Mutating a nanobody against the transcriptional regulator YhcF

The target was YhcF, a GntR-family DNA-binding transcriptional regulator from Actinomycetes. The site was a mostly helical surface with adjoining loops, mixing aromatic and charged side chains.

Target sequence: MFDGPEPIYIQIAEYLRREVLSEALGPGDQVMSTTQFATSYRINPATAAKAFTILVDEGVLEKRRGLGMFVTEGARHRLLEQRRAAFFTDRLDPVLAEARSLGLDPQTLIDHIRKGGAP

Starting nanobody: EVQLQASGGGLVQPGGSLRLSCAASGITSGIAYMSWYRQAPGKQREVVATIFSGGFTMYQDSVEGRFTISRDMAKNTVYLQMNSLKPEDTAVYFCNAREEYDPVTAYWGQGTQVTVSS

Co-folded model of the target and the binder:
């Protein structure tokens, strides 16, 4: 079961984003249906449809009338750009806030980043 | 170094059964999910079944009710029990794993051939 703390539709959307980011789903591939999610989870098909709507709004999926949902041509690029743009606020800044509370000065962090590699 | 070792393929008659296994090693940040994919000659690779860290499973429509994905958490091993096999299940089967904190990298095992012929 999708058993994380987030709503199920967020978890479905993240699963599909990872499939696209890893190239397990490529441009033009058809994604699994709301029926597959409903059958497997016994969840409301509207929940799966909400996840698909999010991905359409992000430009990751497109509806092809009568055929279903497909990965867009630029999906992976858009997802990478989105992840890069959000990296500082979502991943790095919280870690930097913790480092400040622990008394680590910026130069210590910079030196750590520069460690490794032979001269 | 993440390594996936898949095994259990073979030749069976229609209606027969096979059990695939895939052991993962070298994963340090936890597994988000593991999947079985298959690729028939001249066809695109397709997902067959997935099991998430919380135990949720998903199946391709054509195998639901016939295939069962399961796992042994202690061994980081996933299994695919394939029952009521059909000629159209003939393919190379690949296992795949995703780490919890790496949204981009997929780790692939070597393929194992499943052949269903009369």
């Amino acid at each position: 079961m999708f058993d994380g703390p987030e709503p199920i539709y967020i978890q479905i959307a993240e699963y599909l984003r990872r499939e696209v980011l890893s190239e397990a789903l490529g441009p033009g591939d058809q994604v699994m249906s709301t029926t597959q999610f409903a059958t497997s989870y016994r969840i409301n098909p509207a929940t799966a449809a909400k996840a698909f709507t999010i991905l359409v709004d992000e430009g990751v999926l497109e509806k092809r009338r009568g055929l279903g949902m497909f990965v867009t041509e630029g999906a992976r690029h858009r997802l990478l750009e989105q992840r890069r743009a959000a990296f500082f606020t979502d991943r790095l800044d919280p870690v930097l806030a913790e480092a400040r509370s622990l008394g680590l000065d910026p130069q210590t962090l910079i030196d750590h980043i520069r460690k490794g590699g032979a001269p | 170094e993440v390594q996936l070792q898949a095994s259990g393929g073979g030749l069976v008659q229609p209606g027969g059964s096979l059990r695939l296994s895939c052991a993962a090693s070298g994963i340090t940040s936890g597994i988000a999910y593991m999947s079985w994919y298959r690729q028939a000659p001249g066809k695109q690779r397709e997902v067959v079944a997935t099991i998430f860290s919380g135990g949720f499973t998903m199946y391709q429509d054509s195998v639901e009710g016939r295939f069962t994905i399961s796992r042994d958490m202690a061994k980081n091993t996933v299994y695919l029990q394939m029952n009521s096999l059909k000629p159209e299940d003939t393919a190379v089967y690949f296992c795949n794993a995703r780490e919890e904190y790496d949204p981009v990298t997929a780790y692939w095992g070597q393929g194992t051939q499943v052949t269903v012929s009369s």

Numbering is sequential along each chain, not by an antibody scheme. All structures and binding effects here were computed, not measured.

In the starting model, binder Tyr33 (CDR1), Tyr37 (framework) and Arg98 (CDR3) converged on target Glu19. CDR2 covered target Phe2, Tyr15, Phe37 and Tyr41, while CDR3 ran past Arg18 toward Arg83. This design was the first running best, and each variant was built on the running best and compared with it.

1. G54I/Y101F scored far below the starting design. Gly54 in CDR2 had only grazed target Met1 and Asp3, and Tyr101 in CDR3 had brushed Arg91. The variant could not be placed reliably on the target. Isoleucine may have been too bulky or stiff for a glycine site, but the mutations were not tested separately.

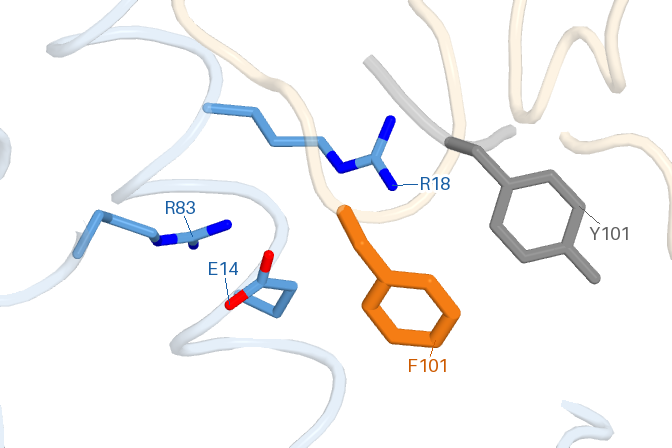
Y101F overlaid on the earlier pose near Glu14, Arg18 and Arg83, with the old side chain gray, the new one orange and target residues blue. Each close-up shows one of several predicted models, with close polar atoms joined by dashes; some don't hold up in repeat predictions, and the text doesn't count them.

2. F52V/F56N was predicted to diminish binding sharply. Both CDR2 rings had rested against target Phe2, with Phe52 also reaching Tyr15 and Phe56 reaching Tyr41. No dependable pose emerged, plausibly because a small valine and a polar asparagine covered this aromatic patch poorly.

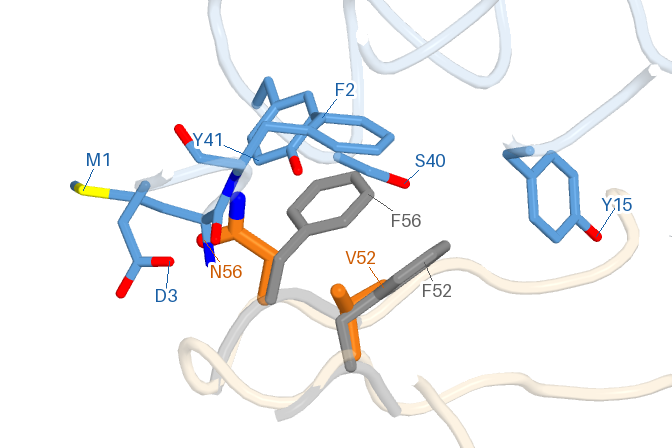
F52V/F56N overlaid on the earlier pose, with target Phe2, Tyr15 and Tyr41.

3. R98F underperformed in silico. Binder Arg98 had formed a salt bridge with target Glu19 and a hydrogen bond to Ser22. Phenylalanine can do neither, and the complex became uncertain, suggesting that this position needed a polar partner for the carboxylate.

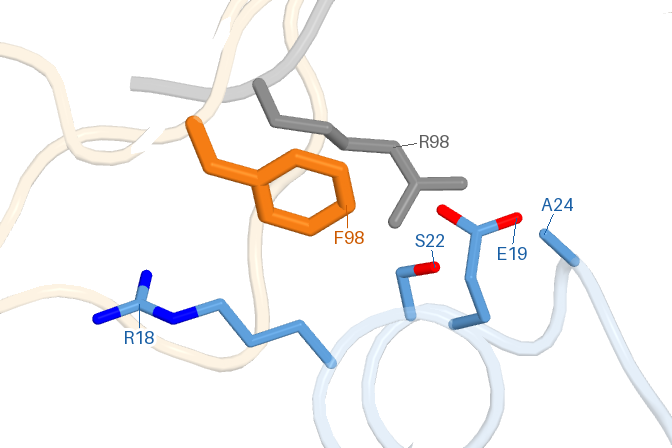
R98F beside target Arg18, Glu19, Ser22 and Ala24.

4. G55Y/F56L was a much poorer predicted binder, with no reliable pose. Gly55 had made no consistent target contact, while Phe56 had lain against target Phe2 and Tyr41. Leucine kept the hydrophobic character, so a tyrosine disturbing the CDR2 turn is one possible cause, though either mutation could have been responsible.

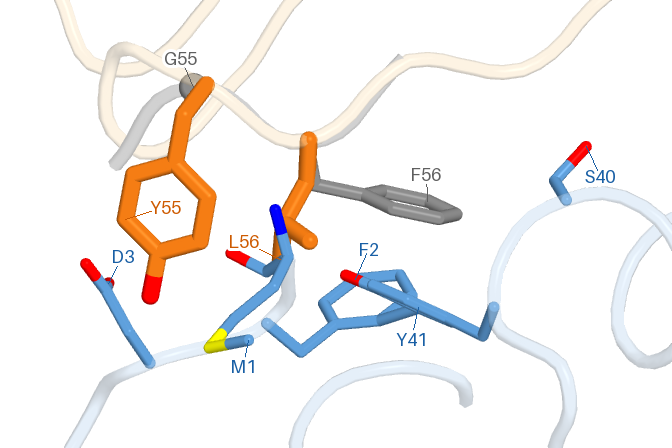
G55Y/F56L overlaid on the earlier pose, with target Phe2, Ser40 and Tyr41.

5. Y33F scored far below the running best. Binder Tyr33 had nestled against target Tyr15, Arg18 and Glu19 and hydrogen-bonded to Glu19. Removing just the hydroxyl left the model without a convincing pose, which points to that hydrogen bond as an anchor.

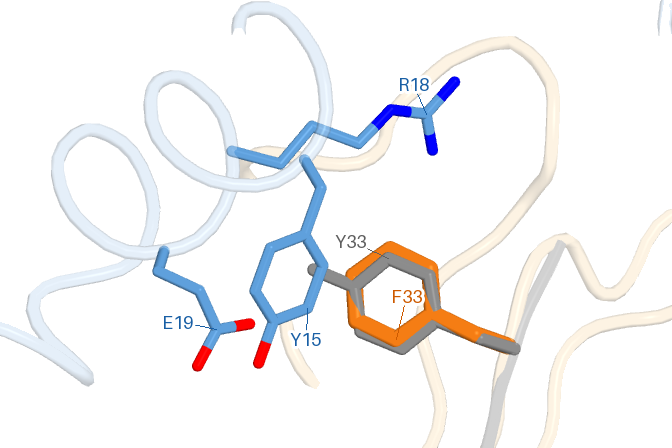
Y33F overlaid on the earlier pose, with target Tyr15, Arg18 and Glu19.

6. With A32Y/V104N, predicted binding was greatly reduced. Ala32 in CDR1 had lightly touched target Arg18, and Val104 in CDR3 had skirted Leu21, Ser22, Arg76 and Leu80. The variant's placement was uncertain. A large ring may have crowded the first site, or an amide may have suited the leucines of the second poorly.

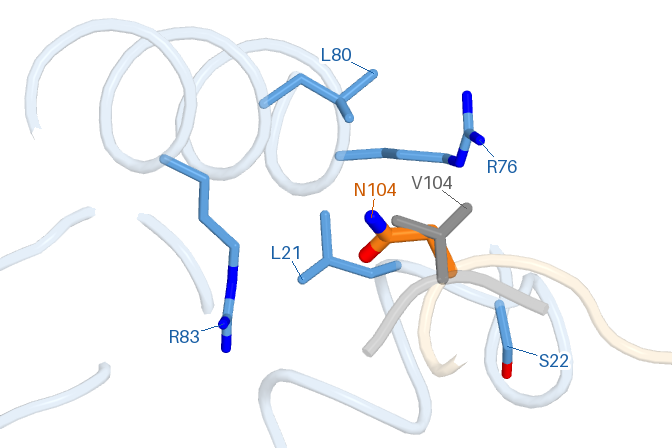
V104N near target Leu21, Ser22, Arg76 and Leu80.

7. G54A/Y59L underperformed badly in silico and gave no trustworthy pose. In CDR2, Gly54 had been marginally in contact with target Met1 and Asp3, and Tyr59 with Ser40. Such faint contacts do not explain the loss, although both variants that replaced Gly54 fared poorly, hinting at a backbone requirement.

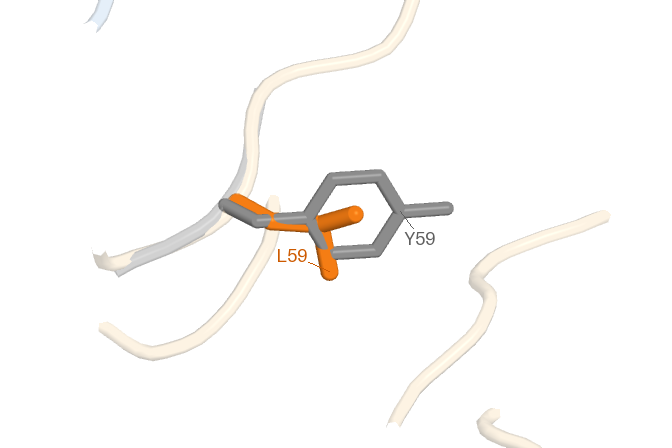
Y59L overlaid on the earlier pose, with no target residue close enough to draw.

8. R98L/P103K was a far poorer predicted binder, and its pose was unresolved. Leucine could not reproduce the bonds from Arg98 to target Glu19 and Ser22. Lysine put a positive charge where CDR3 Pro103 had leaned on target Arg83, and removed proline's backbone constraint. Either could have hurt.

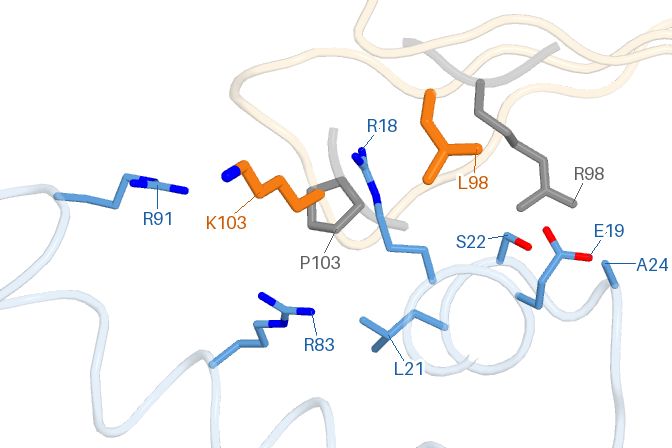
P103K/R98L with target Glu19, Ser22 and Arg83.

9. M58L was predicted to boost binding and became the running best. Met58 in CDR2 had contacted target Tyr15 and Phe37, whereas Leu58 sat against Tyr15, Met32, Ser40 and Tyr41. Binder Arg98 also gained a hydrogen bond to the backbone of target Arg18. The branched, less flexible side chain apparently fitted this largely hydrophobic pocket better.

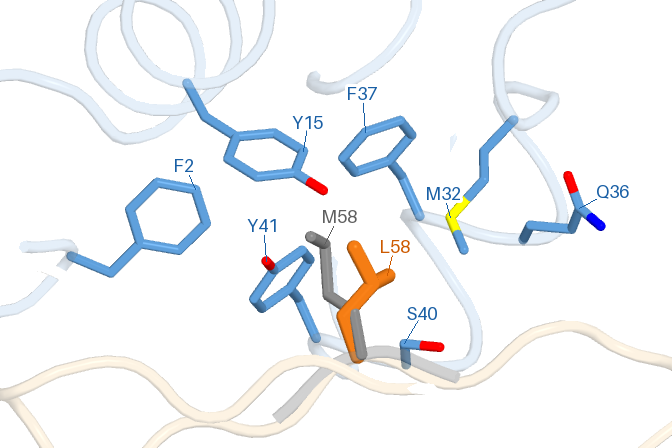
M58L among target Tyr15, Met32, Phe37, Ser40 and Tyr41.

10. R98H/Y101W outperformed the running best in silico and was carried forward. His98 gave up arginine's salt bridge and its bonds to target Ser22 and the Arg18 backbone, but hydrogen-bonded to Glu19. Trp101 made a backbone hydrogen bond with target Arg91, where tyrosine had had no stable contact. Binder Tyr33 also gained packing against Glu19, and Pro103 against Arg18. Neither mutation can be credited alone, but the salt bridge appeared dispensable here.

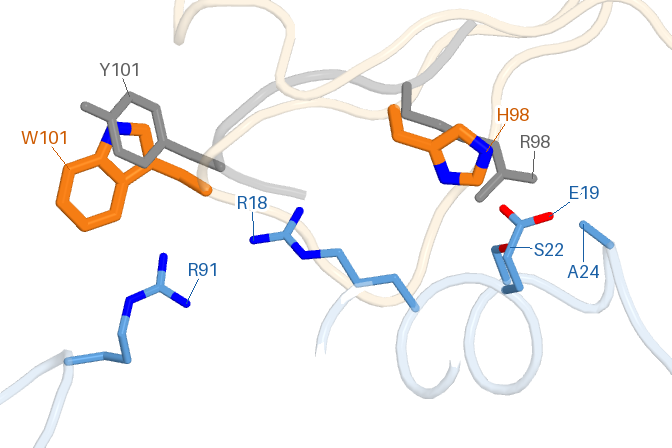
R98H/Y101W with target Arg18, Glu19, Ser22 and Arg91.

11. L58I left predicted binding essentially unchanged, and Leu58 was retained. Isoleucine kept leucine's contacts with target Met32, Phe37, Ser40 and Tyr41 but missed Tyr15. Elsewhere, binder Tyr33 traded target Met1 for Phe2, Phe56 lost Phe2, and Trp101 lost its bond to Arg91. The pocket seemed to accept either branched isomer.

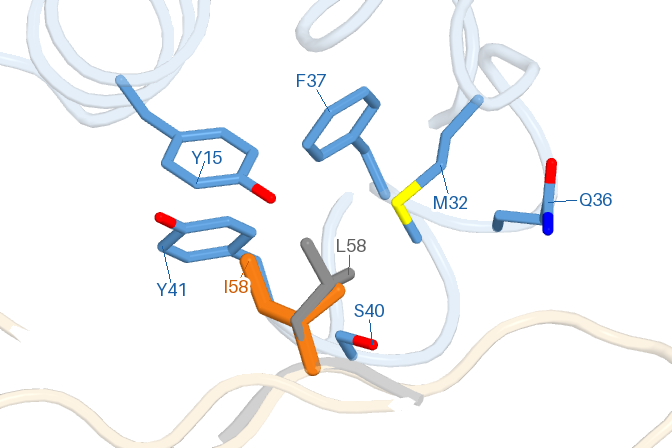
L58I among target Tyr15, Met32, Phe37, Ser40 and Tyr41.

12. F52G/T57L scored well below the running best, by a large margin. Phe52 had covered target Met1, Phe2 and Tyr15, while Thr57, also in CDR2, had only grazed Ser40. No credible complex was predicted. The gap left by the ring seems the likelier cause, though it was not isolated.

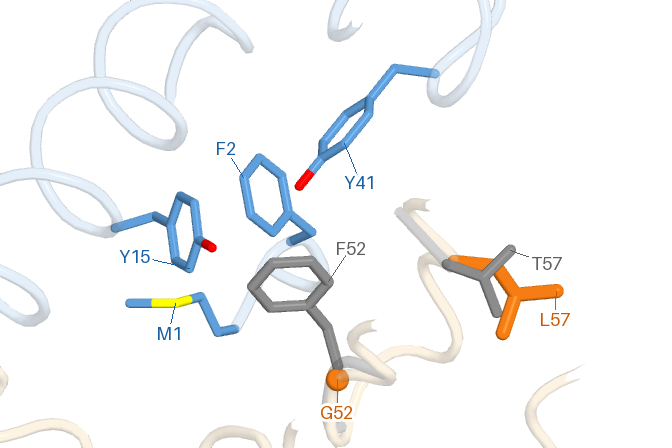
F52G/T57L overlaid on the earlier pose, with target Met1, Phe2 and Tyr15.

13. F52Y was predicted to diminish binding severely. It added only a hydroxyl to the ring lying against target Met1, Phe2 and Tyr15, yet the pose became unreliable. There was probably no room or bonding partner for that polar group.

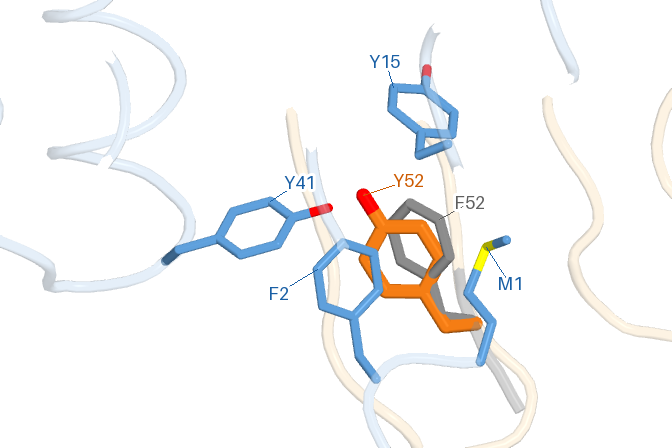
F52Y overlaid on the earlier pose, with target Met1, Phe2, Tyr15 and Tyr41.

14. V104K underperformed heavily in silico. Binder Val104 had been resting against target Leu80, and with lysine the model found no dependable arrangement. A long cation likely suited this nonpolar spot poorly, especially with target Arg76 nearby.

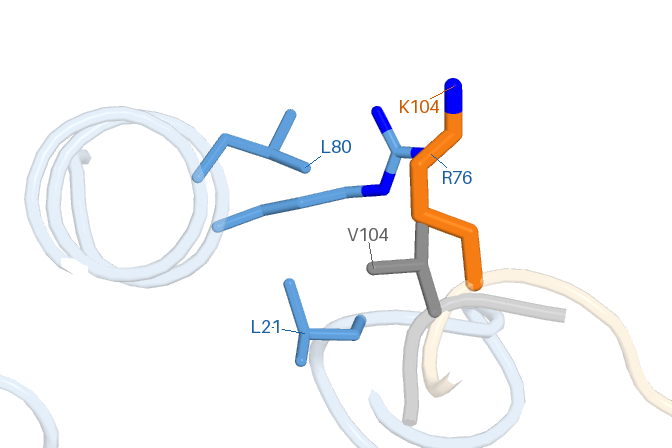
V104K near target Leu21, Arg76 and Leu80.

15. With T105R/A106Q, predicted binding was much reduced. Both original CDR3 residues had only brushed target Ser22. Arg105 found no consistent partner, Gln106 settled against Ser22, and framework Trp108 lost its contact with target Ala24. The longer side chains may have displaced this edge of the interface, but the contacts hardly account for so large a drop.

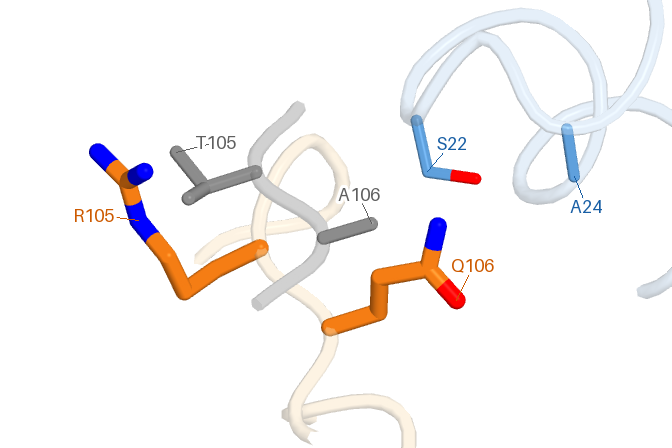
A106Q/T105R beside target Ser22 and Ala24.

16. L58M/H98E was a far poorer predicted binder and could not be positioned with confidence. Position 58 reverted to methionine, already less favorable than leucine in the pocket by target Tyr15 and Phe37. Glu98 replaced a hydrogen-bond partner of target Glu19 with another carboxylate. Since methionine had supported a pose earlier, charge repulsion was probably the larger problem.

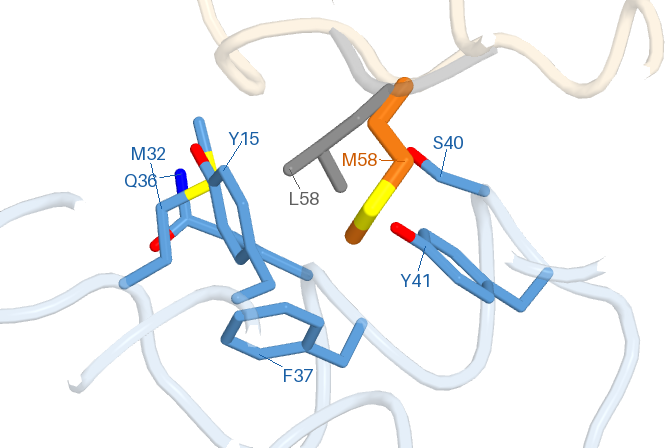
L58M overlaid on the earlier pose, with target Tyr15, Met32, Phe37 and Tyr41.

17. F56I/Y59R scored above the running best and replaced it. Phe56 had by then been contacting target Phe2, while Ile56 lay against Tyr41. The backbone hydrogen bond at position 59 moved from target Ser40 to Gln36. Binder Ala32 and Tyr33 picked up Phe2, with Tyr33 releasing Met1. The CDRs seem to have resettled around the aromatic patch, and the gain belongs to the pair.

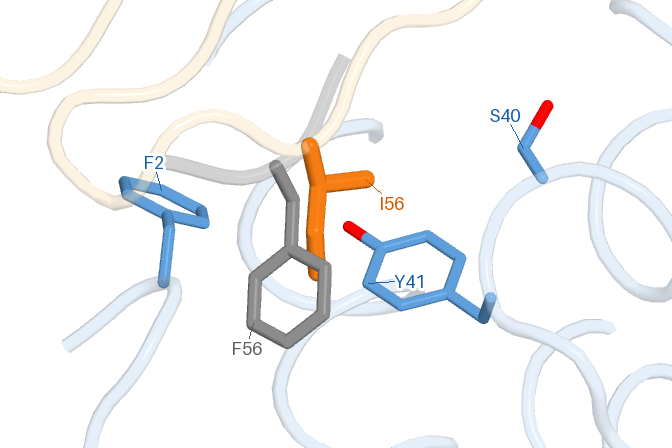
F56I with target Phe2, Ser40 and Tyr41.

18. L58K/P103F underperformed drastically in silico, with no reliable pose. Lysine brought a charge to the spot where Leu58 had met target Tyr15, Met32, Phe37 and Tyr41. Phenylalanine replaced the compact Pro103 against target Arg18 and Arg83. Charge burial and loop distortion were both plausible causes.

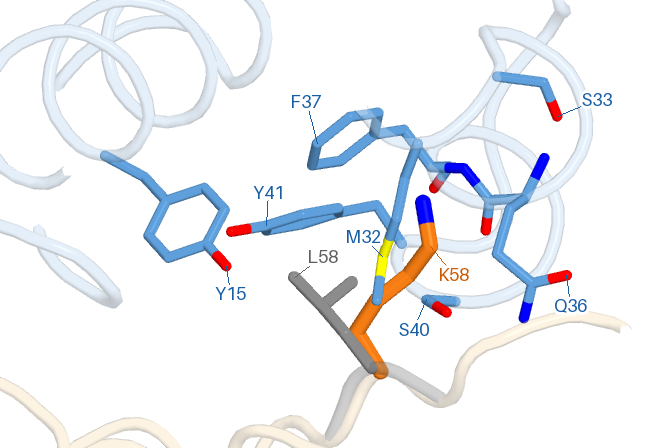
L58K overlaid on the earlier pose, with target Tyr15, Met32, Phe37 and Tyr41.

The best design overall was variant 17, carrying F56I/M58L/Y59R/R98H/Y101W. It was a far better predicted binder than the start, and its interface was modelled with confidence.

Final nanobody: EVQLQASGGGLVQPGGSLRLSCAASGITSGIAYMSWYRQAPGKQREVVATIFSGGITLRQDSVEGRFTISRDMAKNTVYLQMNSLKPEDTAVYFCNAHEEWDPVTAYWGQGTQVTVSS

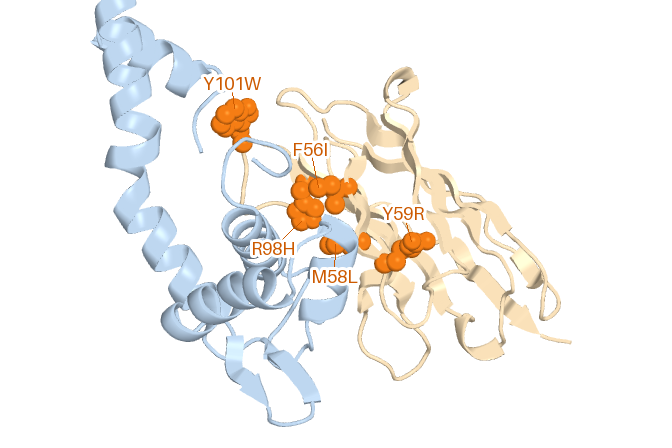
The final complex, with the target pale blue, the binder pale orange and side chains that differ from the start as orange spheres.

For this target, the predictions favor hydrogen-bond donors around Glu19, supplied by binder Tyr33, Tyr37 and His98. The Tyr33 hydroxyl looked essential, and every variant with a nonpolar or acidic residue at 98 scored lower. Over the target's Phe2, Tyr15, Met32, Phe37 and Tyr41, they favor closely fitted hydrophobic side chains: phenylalanine at 52, leucine or isoleucine at 58, and isoleucine at 56 when paired with Arg59. In CDR3, they favor backbone bonds from Glu99 and Glu100 to target Arg18, Trp101 together with His98, and compact Pro103 and Val104 against target Arg83 and Leu80.

The predictions argue against a hydroxyl at 52 and lysine at 104. On the weaker evidence of paired mutations, they also disfavor shrinking Phe52, charging position 58, replacing Gly54, Gly55 or Pro103, and lengthening the side chains at 105 and 106.